# Fitting a nanobody to a BLUF domain-containing protein

The surface this nanobody covers is a helical face, part oily and part polar, bordered by loops and strands that carry aromatic side chains. It belongs to a BLUF domain-containing protein from Sneathiella. Every structure and binding outcome here is computed rather than measured.

Target sequence: MHYLVYVSSARHLMDEEELLAILETSRSSNTNDYITGMLLYKDGSFMQVLEGEESTIERTYARIAKDRRHEGLILLRKGKTEKRYFPGWSMGFRSVNAEDLKNIPGFQNIKDGRFTDPAIVDNPHIAMTALKAFND

Starting nanobody: EVQLVESGGGLVQAGGSLRLSCAASGFTVSKAIVTWYRQAPGKEREWVAAIYVRGGTPYADSVKGRFTISRDNSKNTVYLQMNSLKPEDTAVYYCNVEILRRGLRLEQYWGQGTQVTVSS

The predicted pose of the binder on its target:
């Protein structure tokens, strides 16, 4: 079992219909490949974890990197895991704001309020903490 | 107020058919992701099928070709047609709804469940 975590910038601030389309596309692709995880959106930025078979999540990440709805992808971490931490049948989703993150270590010091902030990029464990905090 | 009422469960012999309904009120079902889950006694809840706002209908491998999910917008209802039923399909079936609200919040609602029992 493997996982992969990345952050990226949306090309513009997303509305409800755009985010729903992204979520449904992600779930359709991930269900067929037995990929689970969590997608977070905040102020024009994305953070996502993918869990699944190594070659499958690498192919999925390559497709994600080509998606025109975002840019500036930064791979924060990848590795082995003993089990799925996001065990739903599909990708979880949360749109979050500063209030939702105020008690998560490391997020209080983020200047631009986005997941692509250097404070997160240079400290990937902060991303892992946030993703796990929103796991239902 | 969002409400979900599942119905259509019951006792059926193996090989038989049932149609489950998830009748919704308080929101428009065509604007939500609707998912059927099931849970057998002593087992974890497993997903069965979903119908997306944009029309996609993924199925679990264990039910592909036997189950069909559909939506009737005039009745604000999602159906699960279950054919060629097996004893392994015995479970409480739950309807789950995900609605993306203003402020980009994805809200989740569950029905109370309907029992399906398949005898051999």
């Amino acid at each position: 079992m493997h996982y992969l975590v990345y952050v990226s910038s949306a090309r513009h601030l997303m509305d409800e219909e755009e985010l729903l389309a992204i979520l449904e596309t992600s779930r359709s692709s991930n269900t067929n490949d037995y990929i689970t995880g969590m997608l977070l959106y905040k102020d024009g930025s994305f953070m996502q974890v993918l869990e699944g078979e190594e070659s499958t999540i690498e192919r999925t990440y390559a497709r994600i990197a080509k998606d025109r709805r975002h840019e500036g992808l930064i791979l924060l971490r990848k590795g082995k895991t003993e089990k799925r931490y996001f065990p739903g049948w599909s990708m979880g989703f949360r749109s979050v704001n500063a209030e939702d993150l105020k008690n998560i270590p490391g997020f209080q010091n983020i200047k631009d309020g986005r997941f692509t902030d250097p404070a997160i990029v240079d400290n990937p464990h902060i991303a892992m903490t946030a993703l796990k905090a929103f796991n239902d | 107020e969002v409400q979900l009422v599942e119905s259509g469960g019951g006792l059926v012999q193996a090989g038989g058919s049932l149609r489950l309904s998830c009748a919704a009120s308080g929101f428009t079902v065509s604007k939500a992701i609707v998912t059927w889950y099931r849970q057998a006694p002593g087992k974890e809840r497993e997903w069965v099928a979903a119908i997306y706002v944009r029309g996609g209908t993924p199925y679990a491998d264990s039910v592909k070709g036997r189950f069909t999910i559909s939506r009737d917008n005039s009745k604000n209802t999602v159906y699960l047609q279950m054919n060629s039923l097996k004893p392994e399909d015995t479970a409480v079936y739950y309807c789950n709804v995900e609605i993306l609200r203003r402020g980009l919040r994805l809200e989740q609602y569950w029905g109370q469940g309907t029992q399906v029992t398949v005898s051999s």

Numbering runs sequentially along each chain, not by an antibody scheme. Initially, the binder's CDR2 loop lies against the helix around target E24, while in CDR3, E98 forms a salt bridge with target R27. Each variant mutates the incumbent, the best binder so far, and its mutations carry forward only if it ranks higher.

1. What follows from A to W at position 50, Y to H at 52 and R to T at 54? Prediction: a large loss. No reliable complex emerges. Binder Y52 and R54 both rest on target E24 in the incumbent, so replacing them while enlarging position 50 may disrupt CDR2's fit.

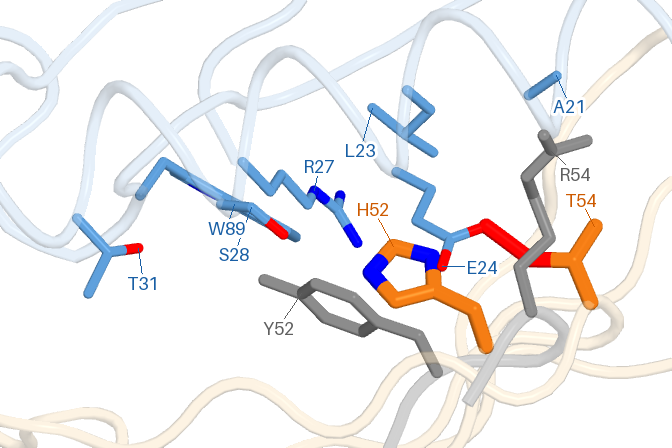
Y to H at 52 and R to T at 54, old side chains gray and new orange, with target residues including A21, E24 and S28 in blue. In every panel, a dashed line is a polar contact in that particular model; some don't hold up in repeat predictions, and the text doesn't count them.

2. How about R to Y at position 101 and L to M at 104? Prediction: the variant ranks higher and becomes the incumbent. In CDR3, M104 keeps target E16 and L19, gives up Y41 and reaches L20, F93 and S95. Binder Y101 makes no lasting contact, which suggests, without proving, that flexible methionine supplies the gain.

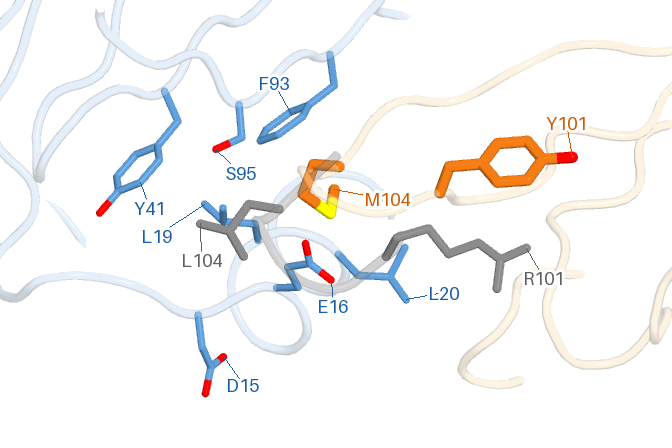
L to M at 104 and R to Y at 101, with target E16, L19, Y41 and F93.

3. What do Y to W at position 52 and Y to I at 59 do? Prediction: the modelled interface deteriorates. Tryptophan lacks tyrosine's hydroxyl, and the hydrogen bond to target S28's backbone disappears. The binder shifts, also losing backbone hydrogen bonds from position 59 to target N32 and from R54 to target E24.

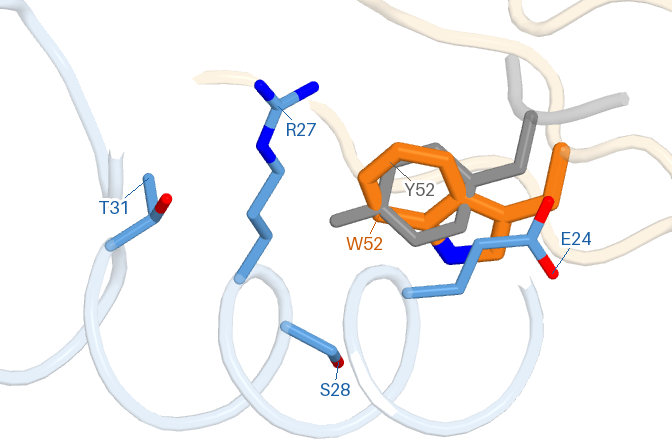
Y to W at 52, with target E24, R27 and S28.

4. Where do R to N at position 54, P to Y at 58 and L to R at 106 lead? Prediction: the variant ranks far lower. Its placement is uncertain. Asparagine may not span target L20, A21 and E24 as arginine does, and the new charge at 106 could repel target R27.

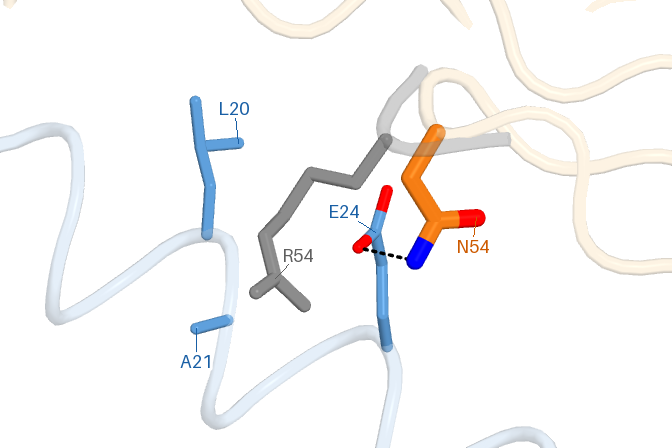
R to N at 54, with target L20, A21 and E24.

5. What if CDR3 takes E to Q at position 98, G to R at 103 and L to H at 106? Prediction: binding is expected to diminish sharply. No convincing bound arrangement appears. Neutral glutamine cannot keep the salt bridge to target R27, a plausible cause, though the other mutations may contribute.

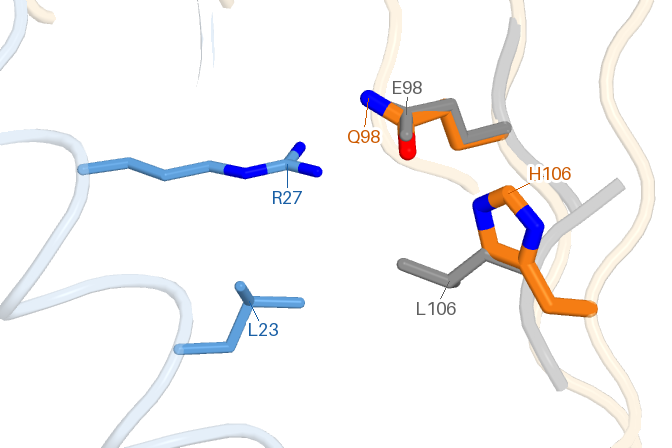
L to H at 106 and E to Q at 98, overlaid on the incumbent's pose, with target L23 and R27.

6. How do I to T at position 33 and Y to W at 59 fare? Prediction: they come out far behind. In CDR1, T33 gains a hydrogen bond to target E24, but the binder moves, position 59 loses its bond to target N32, and framework Y37 leaves target W89. One new bond apparently cannot offset the rearrangement.

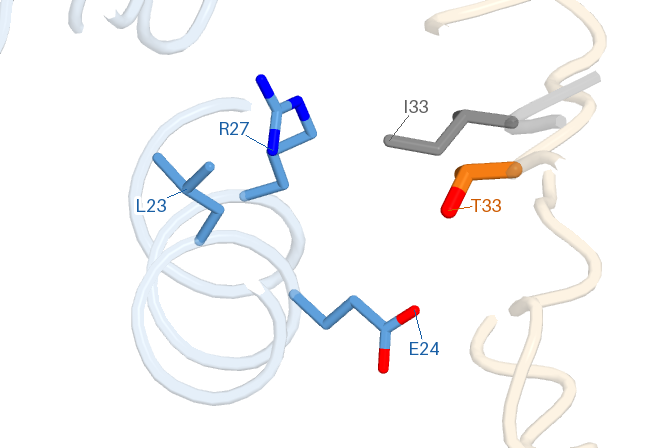
I to T at 33, with target L23, E24 and R27.

7. What comes of Y to N at position 52, G to K at 103 and M to Y at 104? Prediction: a steep loss. There is no dependable complex to inspect. Asparagine removes the ring lying on target E24, and rigid tyrosine may fit poorly where methionine meets target L19 and F93.

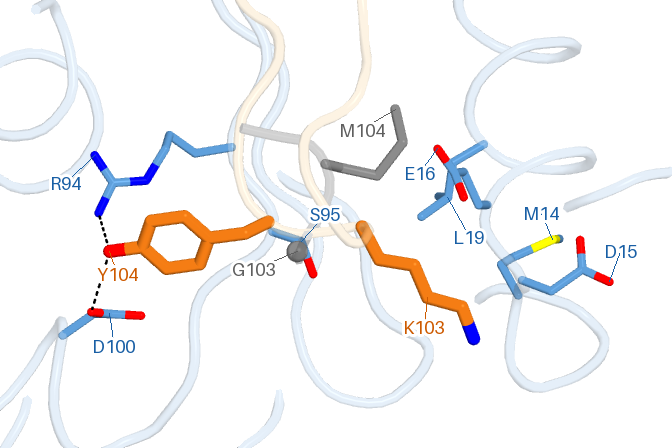
M to Y at 104 and G to K at 103, with target E16, L19 and S95.

8. And Y to R at position 52 with G to N at 103? Prediction: this pair ranks much lower. The binder cannot be placed reliably. Arginine might seem a natural partner for target E24, but charge may be no substitute for tyrosine's flat ring and its hydrogen bond to target S28.

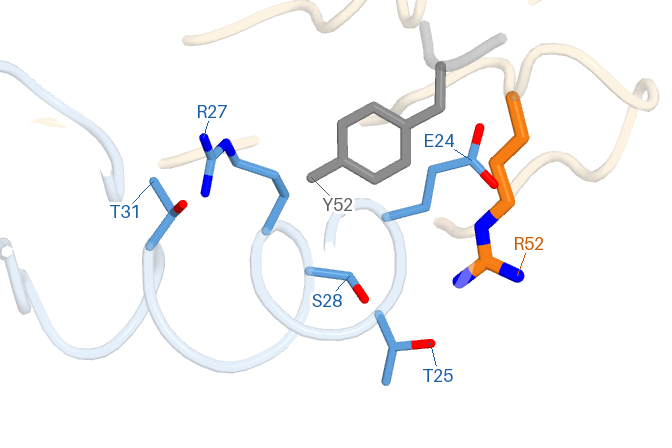
Y to R at 52, with target E24, R27 and S28.

9. What follows from P to N at position 58 and Y to R at 101? Prediction: a gain, making this the incumbent. Proline only grazes target S28, whereas asparagine's amide can hydrogen-bond and engages target N32, which loses a bond to binder D61. Binder Y52 also settles against target R27. The restored R101 has no stable contact, so N58 is the likelier contributor, though it is not tested alone.

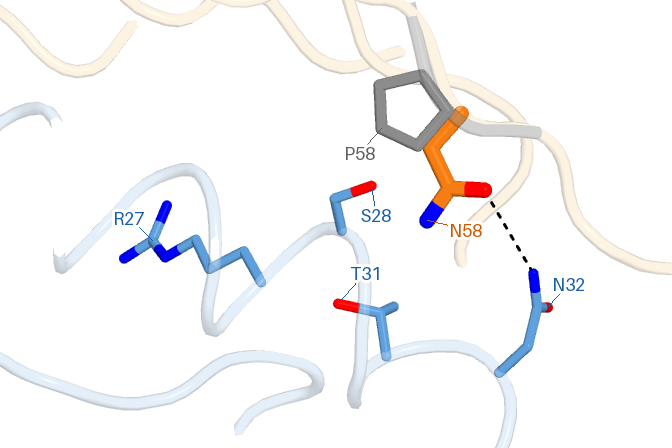
P to N at 58, with target S28, T31 and N32.

10. How about R to K at position 101 and L to V at 106? Prediction: the variant comes out behind. Leucine rests against target L23, while shorter valine merely brushes R27, and binder W47 parts from target W89. Neither residue at 101 holds the target, so lost reach at 106 may be responsible.

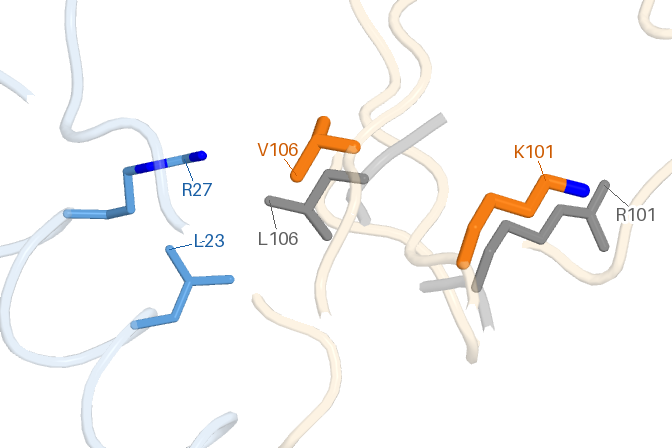
L to V at 106 and R to K at 101, with target L23 and R27.

11. What do V to S at position 53 and L to E at 106 do? Prediction: they greatly diminish computed binding. No trustworthy pose results. Both put polar groups where the incumbent meets target leucines, L20 and L23 respectively, and burying glutamate's charge could be especially costly.

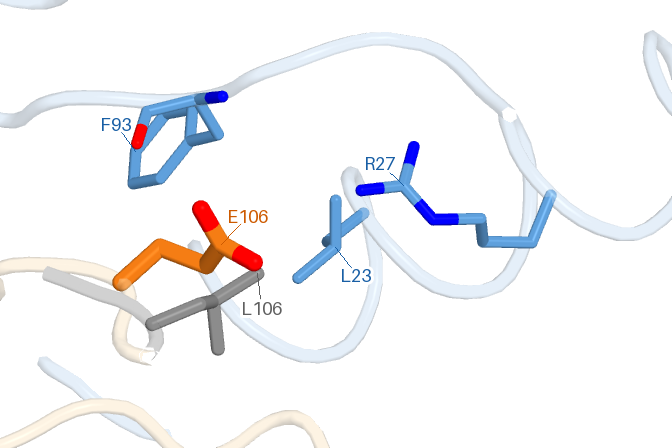
L to E at 106, with target L23, R27 and F93.

12. Where do V to A at position 53, T to L at 57 and Q to H at 108 lead? Prediction: the variant ranks lower. Alanine keeps the backbone bond to target E24 but no longer reaches L20, and binder M104 loses target L20 and F93. Positions 57 and 108 make no consistent contact, and the contacts do not reveal which mutation is to blame.

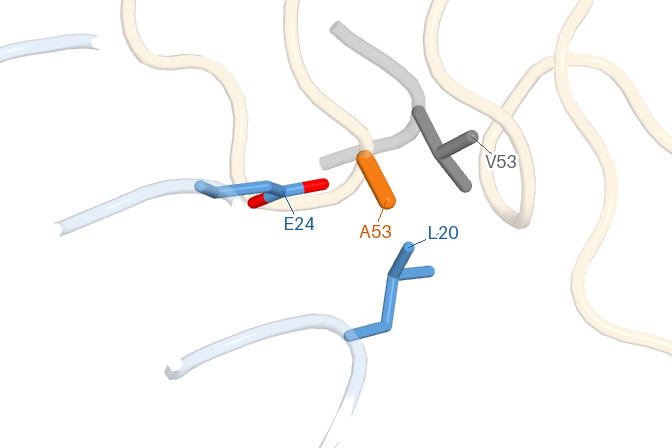
V to A at 53, with target L20 and E24.

13. What of R to K at position 54, R to K at 101 and G to D at 103? Prediction: the modelled interface deteriorates severely. The binder shifts, and K54, despite keeping the charge, only skims target E24. Position 103 loses its backbone bonds to target E16 and S95, perhaps because aspartate and E16 repel each other.

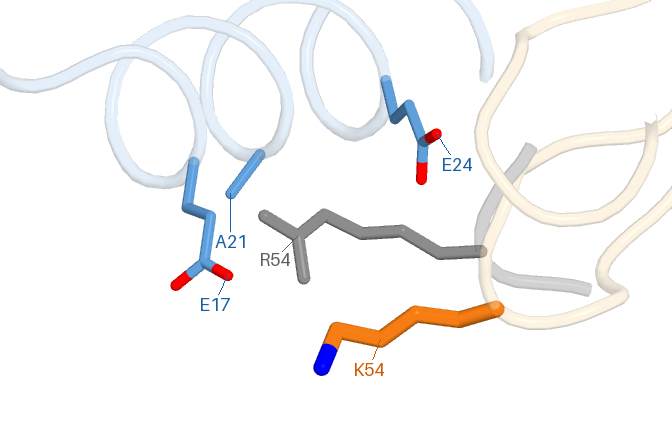
R to K at 54, with target E17, A21 and E24.

14. How do Y to F at position 52, M to I at 104 and R to F at 105 fare? Prediction: a large loss. Phenylalanine preserves the packing at 52, and F105 removes a positive charge beside target R94. However, I104 retains only target S95, abandoning L19, L20, L23, F93 and R94. A side chain branching so near the backbone may suit this patch poorly.

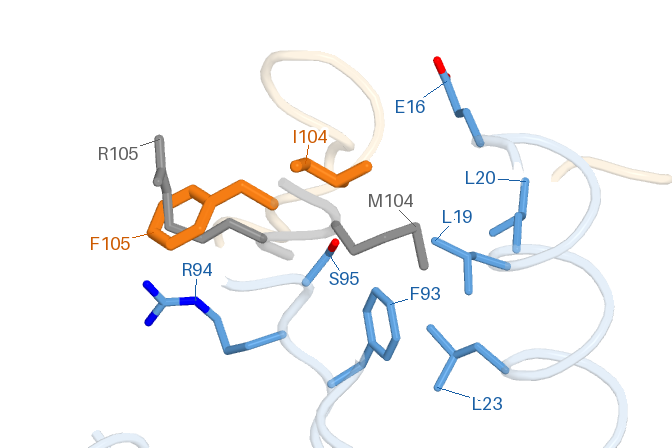
M to I at 104 and R to F at 105, with target L19, F93, R94 and S95.

15. What happens with L to W at position 100 and G to W at 103? Prediction: the variant falls far behind. Binder W100 spreads over target E16, L19, L20 and F93, but binder M104 loses L20 and F93, and position 103 loses its backbone bonds. The larger ring seems to compete with a neighbor for the same surface.

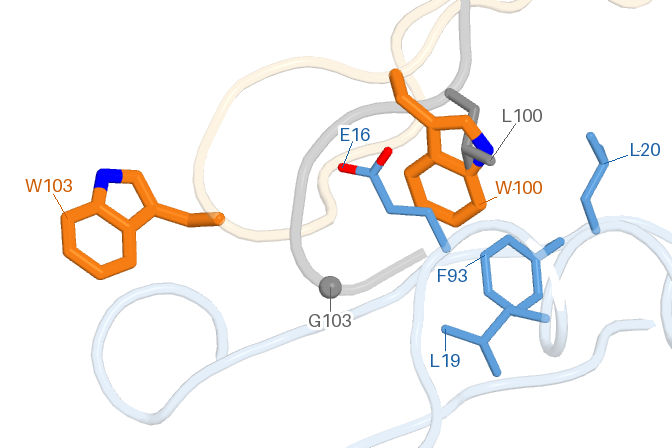
L to W at 100 and G to W at 103, the old binder overlaid on the new pose, with target E16, L19, L20 and F93.

16. What comes of V to A at position 53, G to T at 103 and M to L at 104? Prediction: together they boost modelled binding, giving a new incumbent. Position 103 gives up its backbone bonds and the binder repositions, with L104 against target D15, E16, L19 and Y41. Binder A53 keeps its bond to target E24, binder I33 gains target L20 and E24, and binder N58 gains target T31. Since A53 also appears in losing variant 12, the benefit probably depends on the combination and its altered seating.

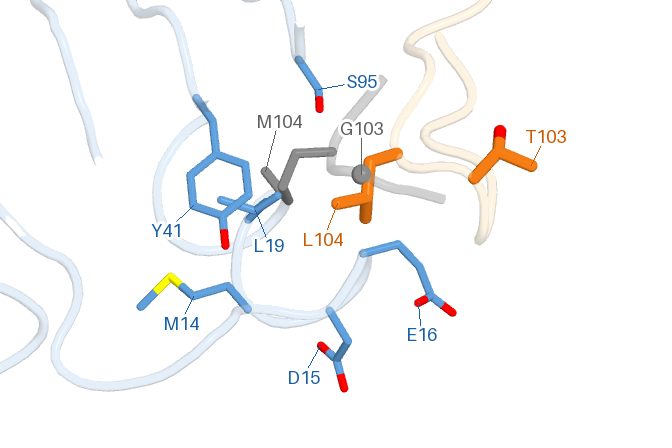
M to L at 104 and G to T at 103, the old binder overlaid on the new pose, with target D15, E16, L19 and Y41.

17. How about R to I at both positions 54 and 101? Prediction: a loss. Binder I54 still touches target A21 and bonds to E24 through its backbone, while position 101 remains marginal, so the contacts leave this unexplained. Removing positive charges near target E16 and E24 may weaken longer-range attraction.

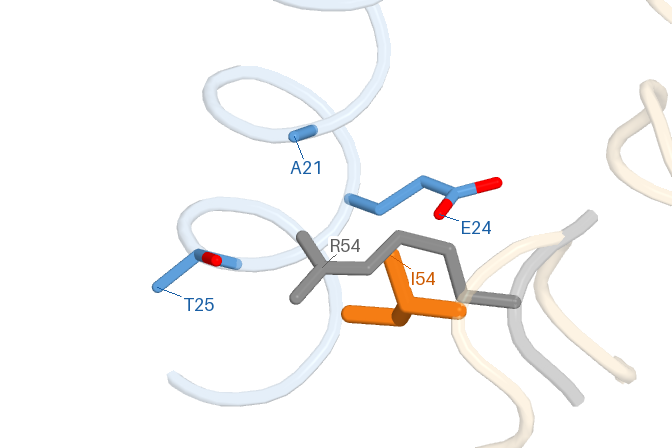
R to I at 54, with target A21, E24 and T25.

18. What do N to Y at position 58, T to G at 103 and L to G at 104 do? Prediction: the variant ranks far lower. Tyrosine keeps target S28 but loses T31 and the hydrogen bond to N32. Binder G104 gains a backbone bond to target S95 but has no side chain to cover L19 and Y41. Both sets of lost contacts probably matter.

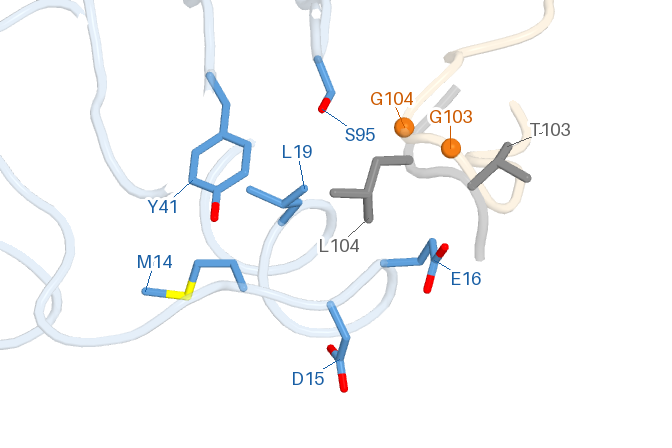
L to G at 104 and T to G at 103, with target E16, L19, Y41 and S95.

The best design overall is variant 16, which comes out far ahead of the start in the prediction. Its net mutations are V to A at position 53, P to N at 58 and G to T at 103, with positions 101 and 104 back at their original residues.

Final nanobody: EVQLVESGGGLVQAGGSLRLSCAASGFTVSKAIVTWYRQAPGKEREWVAAIYARGGTNYADSVKGRFTISRDNSKNTVYLQMNSLKPEDTAVYYCNVEILRRTLRLEQYWGQGTQVTVSS

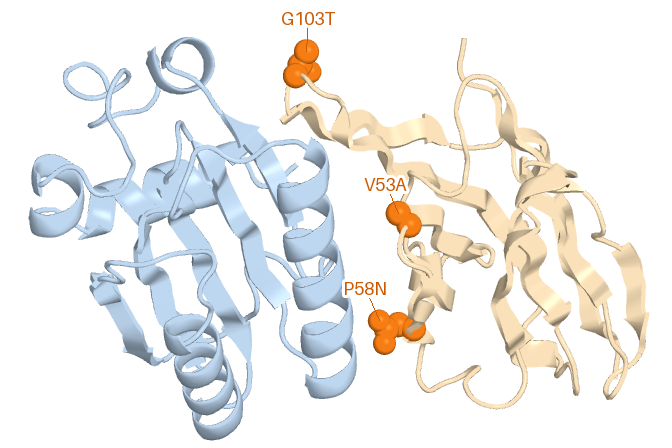
The whole final complex, target pale blue and binder pale orange, with the side chains changed from the start as orange spheres.

What does this target want from a binder? Along the helix, the predictions favor tyrosine at binder position 52, lying across target E24, R27 and S28, and backbone hydrogen bonds from a small residue at 53 and arginine at 54 to target E24. They also favor a compact amide at 58 for target N32 and an acid at 98 for target R27. Framework W47 and D61 extend the interface to target T31 and Y34.

Over the target's oily patch of L19, L20, L23, Y41 and F93, the predictions favor aliphatic side chains: isoleucine at binder position 33, leucines at 100 and 106, and leucine or methionine at 104, depending on the pose. They disfavor charged or shorter residues at 106, replacements for Y52 or R54, and bulky or charged residues at 103, where glycine and threonine both appear in incumbents. Because every variant combines mutations, these preferences are inferences, best applied with an eye to how the whole binder sits.